Substitutions in an antibody Fv against a bacterial tetratricopeptide repeat protein

Target, a bacterial tetratricopeptide repeat protein (residues unprefixed): MSEGEPLCQVGPCVSRTLGLLSHTMGNLDQAVKHFENALAFCRPAGFRPELAWTCCDYAETLRERDGEGDRAKAISLLDESLAISSELGMRP

Starting Fv (heavy chain H:, light chain L:, each numbered sequentially): VH: QVQLLESGGGLVQPGGSLRLSCAASGFTSIYDVSSWVRQAPGKGLEWVSGIYSDGETTYYADSVKGRFTISRDNSKNTLYLQMNSLRAEDTAVYYCARLEVEYFTSEIEHYWGQGTLVTVSS VL: QSVLTQPPSASGTPGQRVTISCSGSSSNIGSNTVSWYQQLPGTAPKLLIYKNDNRYSGVPDRFSGSKSGTSASLAISGLQSEDEADYYCSARDSSIKLPVFGGGTKLTVL

Folding the sequences together gives this model.
């Protein structure tokens, strides 16, 4: 992919950005839905950098929501992100 | 920097219509939520409506549902608010606001226009 | 009245610390994040704080936000004359399914 440019206008790029926008607007449940959509696309499609970024953003949203099971899921997402980032030589 | 410029305000009779525009200039992100916020004279802020960059996810205050329609034209970097069946209580300064996210860093930028006055009066 | 309750006014002298409260419910502040906006006289609002305690770019570190339960607070330390403005809290309300503003607090710097 080109450095500094988004690869897609649909799928994980759109879903991740909608999640980030929703979280910043304070709509945590909507953010979670968008991040889940992004993960559902990224995992089978093999979009490893986007998957890692989405896991980080999603974990932050869950930390802020702090509902039943959110802490455990946030930890799992951060572990996934670190594993991908190490594999690719990325920083989290 | 991004600059937002509202237009389309003015004096209108109750039951009338107006269309507000908010043109964004400068180097904009394509990942944003754009919204209208109004402030009646001497009063506080009220969230009127918002639209996400997908052009489909929208929100409306209950007081304007069915009368106002938010839309956007991404090719012109312009946000619209179609206001129908206007009432005296819709009298306010209408601001557009734009929240952008930078895709790679997740950093945000948040911009406001200067506002446009809408007066609904007999 | 506003869904989010703020004191209508607050005051302090230069150099002091002032806090502005924002009281809500489990359907808004209790379950969603809080933002704070500053509106200087005769100008458009601008974002100060988002996601409860994140300062927006360019906002001095003497501004801080916090949230506890169903209440939020904006703190301004080292008060300066240019801080004289109206301050609004905002949060999404999950029952109404929309963001709402507090009623606003007029801060006077004496």
């Amino acid at each position: 992919m080109s450095e500094g440019e988004p690869l897609c206008q649909v799928g994980p790029c759109v879903s991740r950005t909608l999640g980030l926008l929703s979280h910043t607007m304070g709509n945590l449940d909507q953010a979670v839905k968008h991040f889940e959509n992004a993960l559902a696309f990224c995992r089978p499609a093999g979009f490893r950098p986007e998957l890692a970024w989405t896991c980080c953003d999603y974990a932050e949203t869950l930390r802020e929501r702090d509902g039943e099971g959110d802490r455990a899921k946030a930890i799992s997402l951060l572990d996934e992100s670190l594993a991908i980032s190490s594999e690719l030589g990325m920083r989290p | 920097q991004v600059q937002l410029l509202e237009s389309g305000g003015g004096l209108v009779q109750p039951g009338g219509s107006l269309r507000l525009s908010c043109a964004a200039s400068g180097f904009t992100s394509i990942y944003d939520v754009s919204s209208w916020v109004r402030q009646a004279p001497g009063k506080g802020l009220e969230w009127v409506s918002g639209i996400y960059s997908d052009g489909e996810t929208t929100y409306y205050a209950d007081s304007v549902k069915g009368r106002f329609t938010i839309s956007r034209d991404n090719s012109k970097n312009t946000l619209y608010l179609q206001m129908n069946s206007l009432r005296a209580e819709d009298t306010a300064v209408y601001y557009c606001a734009r929240l952008e996210v930078e895709y790679f860093t997740s950093e945000i930028e948040h911009y406001w226009g200067q506002g446009t006055l809408v007066t609904v009066s007999s | 009245q506003s869904v989010l309750t703020q004191p209508p006014s607050a005051s302090g002298t230069p150099g002091q610390r002032v806090t502005i409260s924002c009281s809500g419910s489990s359907s808004n502040i209790g379950s969603n994040t809080v933002s704070w906006y500053q509106q200087l006289p005769g100008t458009a609002p601008k974002l100060l704080i988002y996601k409860n305690d994140n300062r927006y770019s360019g906002v001095p570190d003497r501004f801080s936000g916090s949230k506890s339960g169903t209440s939020a607070s904006l703190a301004i330390s080292g008060l300066q004359s240019e801080d004289e403005a109206d301050y609004y809290c905002s949060a999404r309300d999950s029952s109404i399914k929309l963001p709402v503003f507090g009623g606003g607090t007029k801060l006077t710097v004496l």

All structures and binding effects described here came from computation, not from experiment.

1. The first candidate carried H:Y52E in CDR-H2, where the tyrosine lay against L18 and L21 and hydrogen-bonded to Q30. In terms of binding the target, the substitution presumably made the binder inferior to the starting design, which remained the current lead. The glutamate could not be placed reliably, but a charged group was probably a poor replacement for a ring covering leucines.

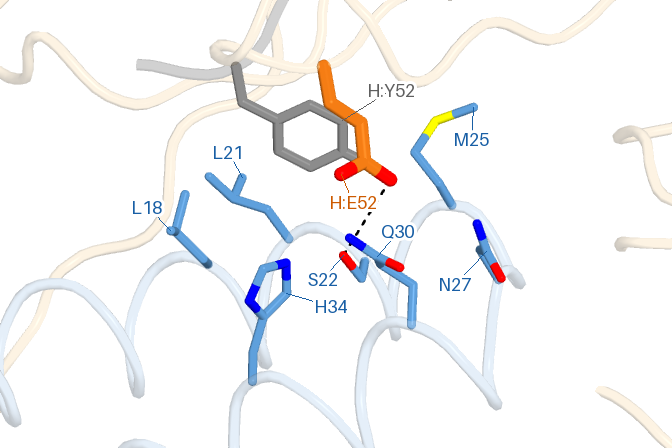
H:Y52E near L18, L21 and Q30, with the old side chain gray, the new one orange and target residues blue. Here and below, any dashes link polar atoms that lie close in one sampled model; the description keeps to bonds found in a majority of the models.

2. H:S106N altered a CDR-H3 serine that hydrogen-bonded to R16 and rested on L20. According to the prediction, this variant bound better than the current lead, and it took over that role. Asparagine kept those contacts and added a hydrogen bond to D57. Its compact amide both donates and accepts hydrogen bonds, which probably suited a site between an arginine and an aspartate.

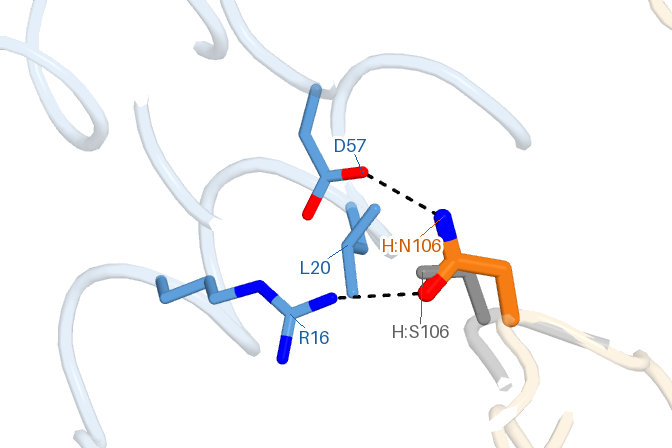
H:S106N with R16, L20 and D57.

3. H:Y59V replaced a CDR-H2 tyrosine that only grazed M25. Predicted binding was reduced, and the substitution was dropped. Valine made no lasting target contact. H:Y52 traded its hydrogen bond to Q30 for one to S22, while H:D54 left L18 and H:Y103 left T17. The ring may have helped position other contact residues.

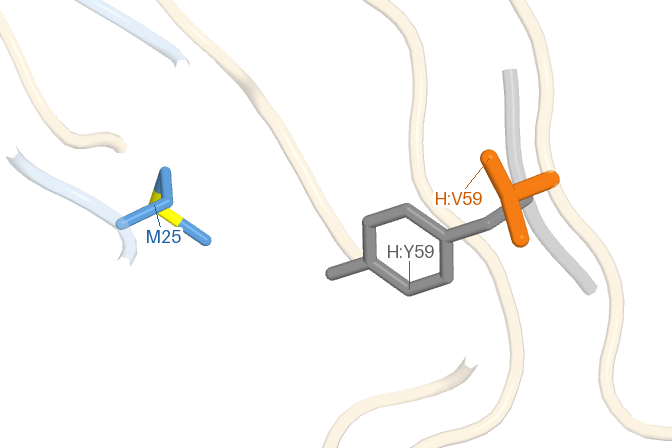
H:Y59V beside M25.

4. This candidate combined H:Y103D in CDR-H3 with L:S31I in CDR-L1. The tyrosine contacted P12, C13, R16, T17 and W53, with hydrogen bonds to the C13 backbone and from its own backbone to R16; the serine merely brushed L28. Introduced together, the substitutions were a large predicted setback and were discarded. Neither new residue could be located with confidence. Losing the broad aromatic contact was a plausible cause, although the two effects could not be separated.

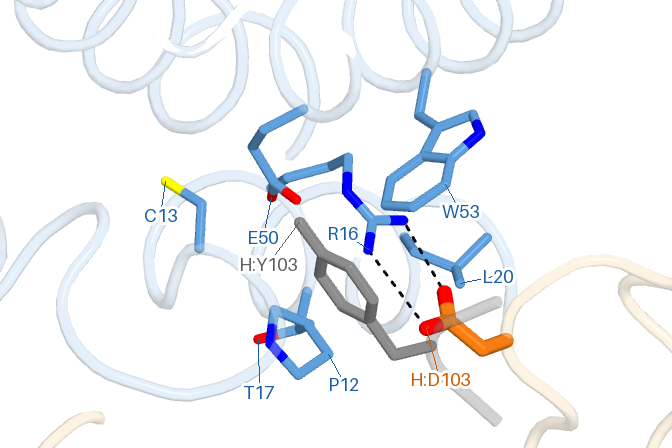
H:Y103D among P12, C13, R16, T17 and W53.

5. L:K51N shortened a CDR-L2 lysine lying along H23 and T24. The substitution presumably left binding on par with that of the current lead, which was retained. Asparagine scarcely reached either residue, but L:T33 gained a hydrogen bond to the H23 backbone and L:R92 met G26, perhaps offsetting the loss.

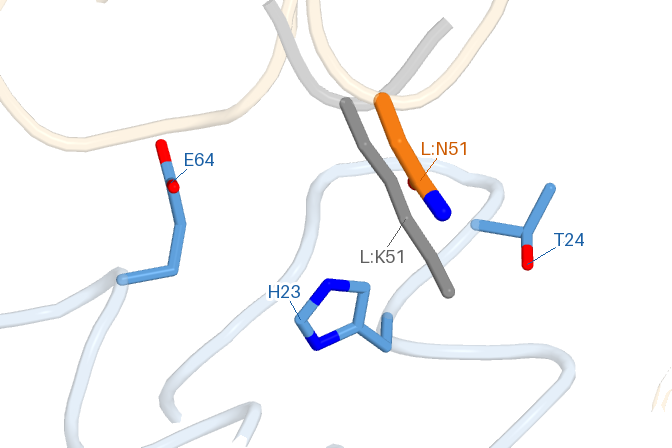
L:K51N near H23, T24 and E64.

6. L:T33S removed a methyl group from a CDR-L1 threonine that leaned on L28. The variant was predicted to bind better and became the current lead. Serine hydrogen-bonded to E64 and settled against G26, forming a backbone-to-backbone hydrogen bond there, while L:N32 bonded to the L28 backbone. The smaller side chain may have let CDR-L1 fit the target more closely.

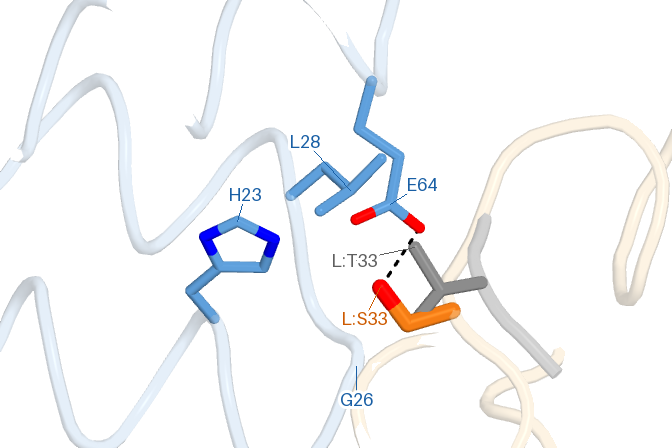
L:T33S with G26, L28 and E64.

7. L:R92T and L:P99R were made together in CDR-L3. The arginine rested on N27, and the proline had no persistent target contact. Binding was tentatively predicted to fall, so the pair was set aside. Threonine still met N27, the new arginine reached M25, and L:N32 and L:S94 gained hydrogen bonds to D29. However, H:W47 lost M25, H:L99 lost L21 and H:Y52 lost S22. Disturbed hydrophobic packing may have outweighed the gains, though neither substitution was tested alone.

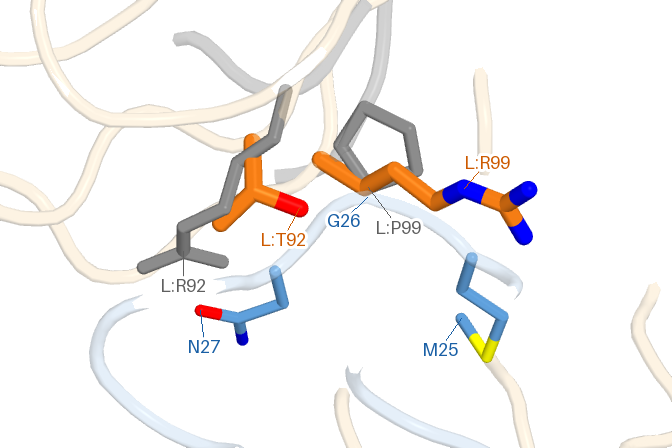
L:R92T and L:P99R near M25, G26 and N27.

8. L:R92T, at the position touching N27, was next paired with H:T58I, at a CDR-H2 position with no regular target contact. The combination was a predicted improvement, and both substitutions entered the current lead. L:T92 kept N27, and H:I58 still made no lasting contact. Neighboring H:T57 gained a hydrogen bond to H34, while L:S33 lost its contacts with G26. A favorable shift of CDR-H2 was possible, but neither substitution could be credited individually.

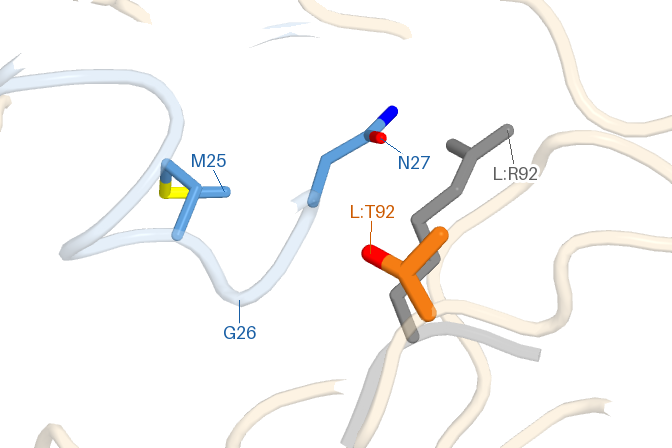
L:R92T near M25, G26 and N27.

9. H:S53G removed a CDR-H2 side chain that lightly touched L18 and L21. The resulting binder was presumably inferior to the current lead in binding and was not kept. Glycine only skimmed L18, H:T57 lost its contacts with Q30 and H34, and H:Y103 moved off E50. The added backbone flexibility may have loosened the loop.

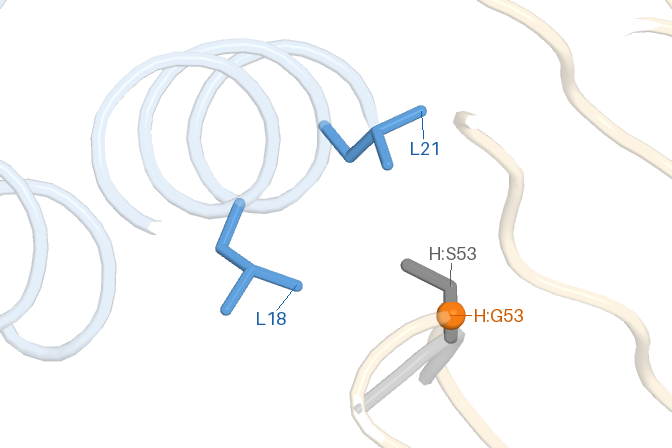
H:S53G beside L18 and L21.

10. H:Y52F deleted the hydroxyl of the tyrosine that now covered L18, L21 and S22 and hydrogen-bonded to Q30. According to the prediction, this variant bound worse, and tyrosine stayed. Phenylalanine preserved the packing but could not bond to Q30, and H:T57 lost Q30 and H34. The ring alone was apparently insufficient; the hydroxyl probably helped anchor CDR-H2.

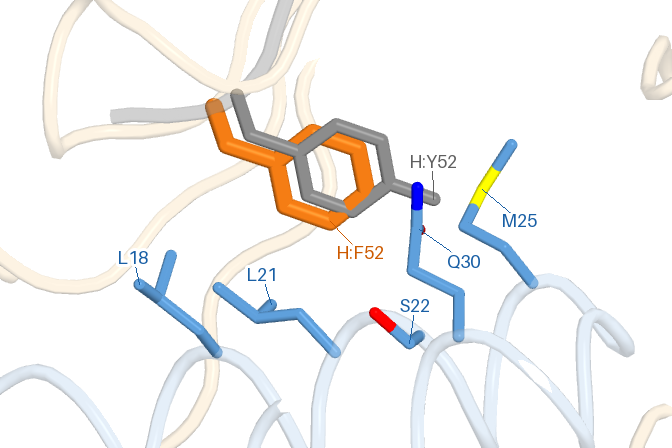
H:Y52F with L18, L21, S22 and Q30.

11. L:K51N was tried again, in a background where the lysine lay on H23 and formed a salt bridge with E60. Binding was tentatively predicted to be reduced, and lysine was retained. Asparagine made only glancing contact with H23 and T24. Unlike in candidate 5, the substitution removed a charge pair, which probably explained the different result.

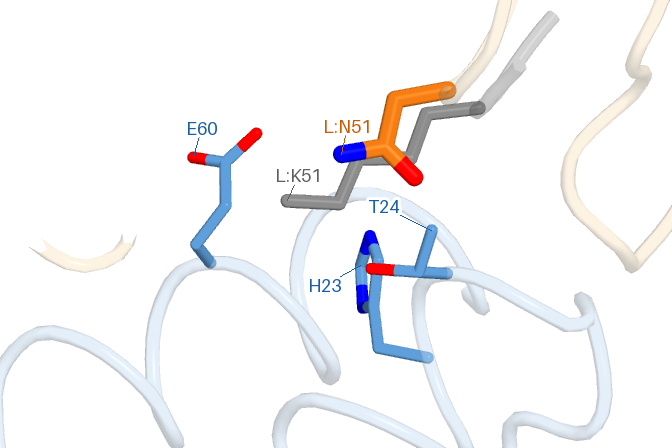
L:K51N near H23, T24 and E60.

12. L:S31R lengthened a CDR-L1 serine at the fringe of L28 and R65. In this binder, it was predicted to be a roughly neutral change and was not adopted. Arginine formed a salt bridge with D29, and L:S94 also hydrogen-bonded to D29, but the new positive charge sat close to R65. Attraction and repulsion may have canceled.

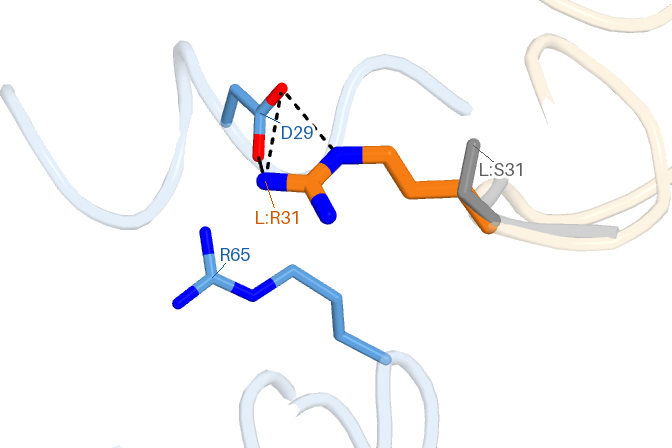
L:S31R with D29 and R65.

13. H:Y52E was repeated on the current lead, whose tyrosine contacted L18, L21 and S22 and bonded to Q30. For binding, the substitution presumably made the design far inferior, and it was rejected. Glutamate touched L18 and H34 and hydrogen-bonded to S22 and H34, but gave up L21 and Q30. H:T57 also lost Q30 and H34, and H:V101 lost T17. The new bonds apparently could not repay the loss of both ring and hydroxyl, consistent with the milder effect of phenylalanine.

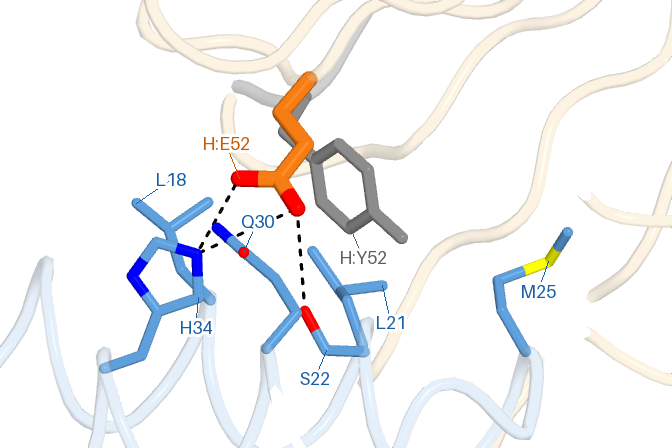
H:Y52E with L18, L21, S22, Q30 and H34.

14. H:V33Y enlarged a CDR-H1 valine nestled against L21 and M25. The variant was predicted to bind far worse than the current lead and was abandoned. Tyrosine kept only M25, H:W47 lost that methionine, and H:Y52 switched its hydrogen bond from Q30 to S22. Although H:Y59 picked up Q30, the ring was probably too bulky for this closely packed site.

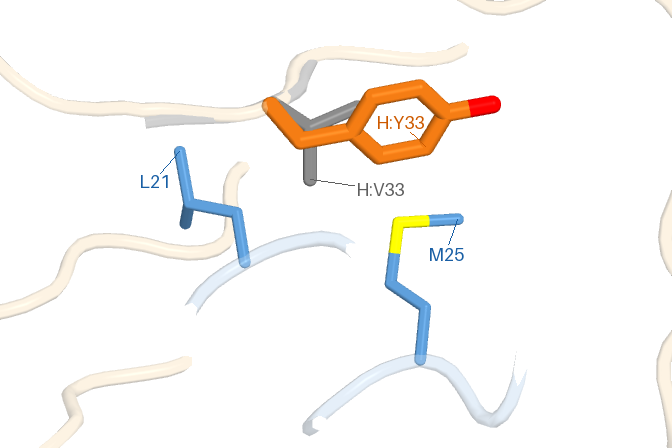
H:V33Y beside L21 and M25.

15. H:L99R replaced a CDR-H3 leucine in contact with L21, T24 and M25. Computed binding was greatly reduced, so leucine stayed. Arginine retained T24 and M25 and hydrogen-bonded to the T24 backbone, but lost L21, while H:W47 lost M25. New CDR-L1 hydrogen bonds to D29 did not compensate. Placing a charge in this hydrophobic cluster was probably costly.

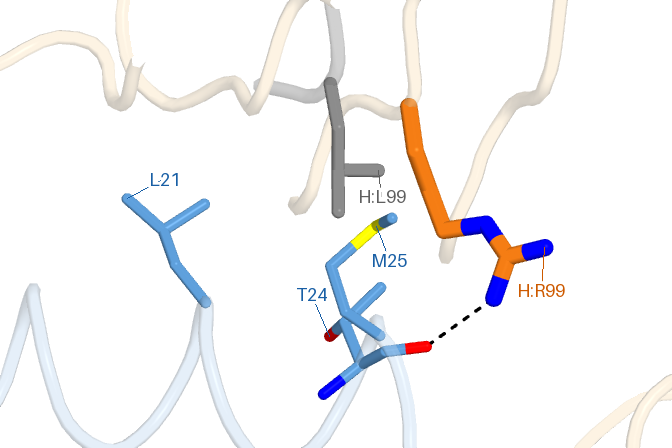
H:L99R with L21, T24 and M25.

16. H:N106Y changed the asparagine that bonded to R16 and D57 and lay on L20. The substitution was a predicted setback for binding and was not carried forward. Tyrosine preserved those interactions and added packing against W53 and D57, yet H:W47 lost M25, H:L99 lost L21 and H:T57 lost Q30. The larger side chain may have gained local contact by shifting the binder away from its fit elsewhere.

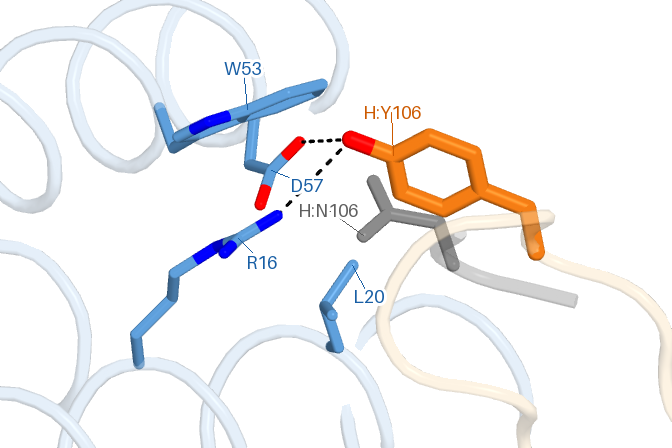
H:N106Y with R16, L20, W53 and D57.

The best design was candidate 8, carrying H:T58I, H:S106N, L:T33S and L:R92T. It was predicted to bind far better than the starting design, with moderate confidence in the modelled interface.

Final sequence: VH: QVQLLESGGGLVQPGGSLRLSCAASGFTSIYDVSSWVRQAPGKGLEWVSGIYSDGETIYYADSVKGRFTISRDNSKNTLYLQMNSLRAEDTAVYYCARLEVEYFTNEIEHYWGQGTLVTVSS VL: QSVLTQPPSASGTPGQRVTISCSGSSSNIGSNSVSWYQQLPGTAPKLLIYKNDNRYSGVPDRFSGSKSGTSASLAISGLQSEDEADYYCSATDSSIKLPVFGGGTKLTVL

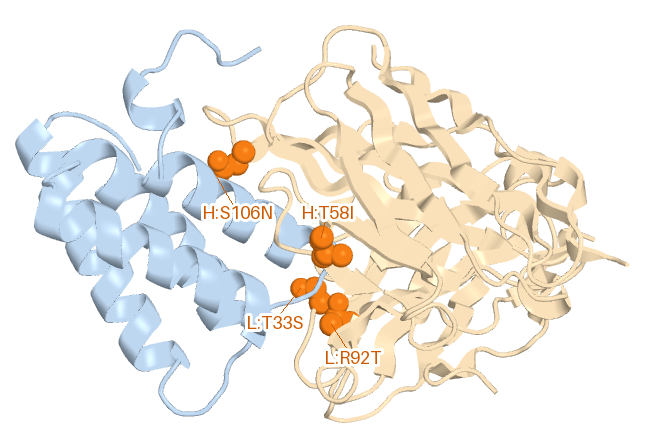
The final complex, with the target pale blue, the binder pale orange and side chains differing from the start shown as orange spheres.

The predictions favored a snug hydrophobic fit around the target's L18, L21 and M25, bordered by well-placed polar groups. That fit came from a small nonpolar residue at H:V33, an uncharged aliphatic one at H:L99 and the ring of H:Y52, whose hydroxyl also reached Q30, with support from H:W47 and H:V101. H:Y103 provided aromatic contact with C13, T17 and W53, although its contribution was never isolated.

At the border, the predictions favored a compact amide at H:N106 for R16 and D57, a small hydroxyl at L:S33 for E64, and a positive charge at L:K51 when it could reach E60. H:T58I and L:R92T were supported only as a pair. They disfavored charge or extra bulk in the hydrophobic center, a large ring at H:106, and trimming H:S53 or H:Y59, despite their slight contact with the target. Added contacts brought no predicted benefit when the packing around L21 and M25 was lost in exchange.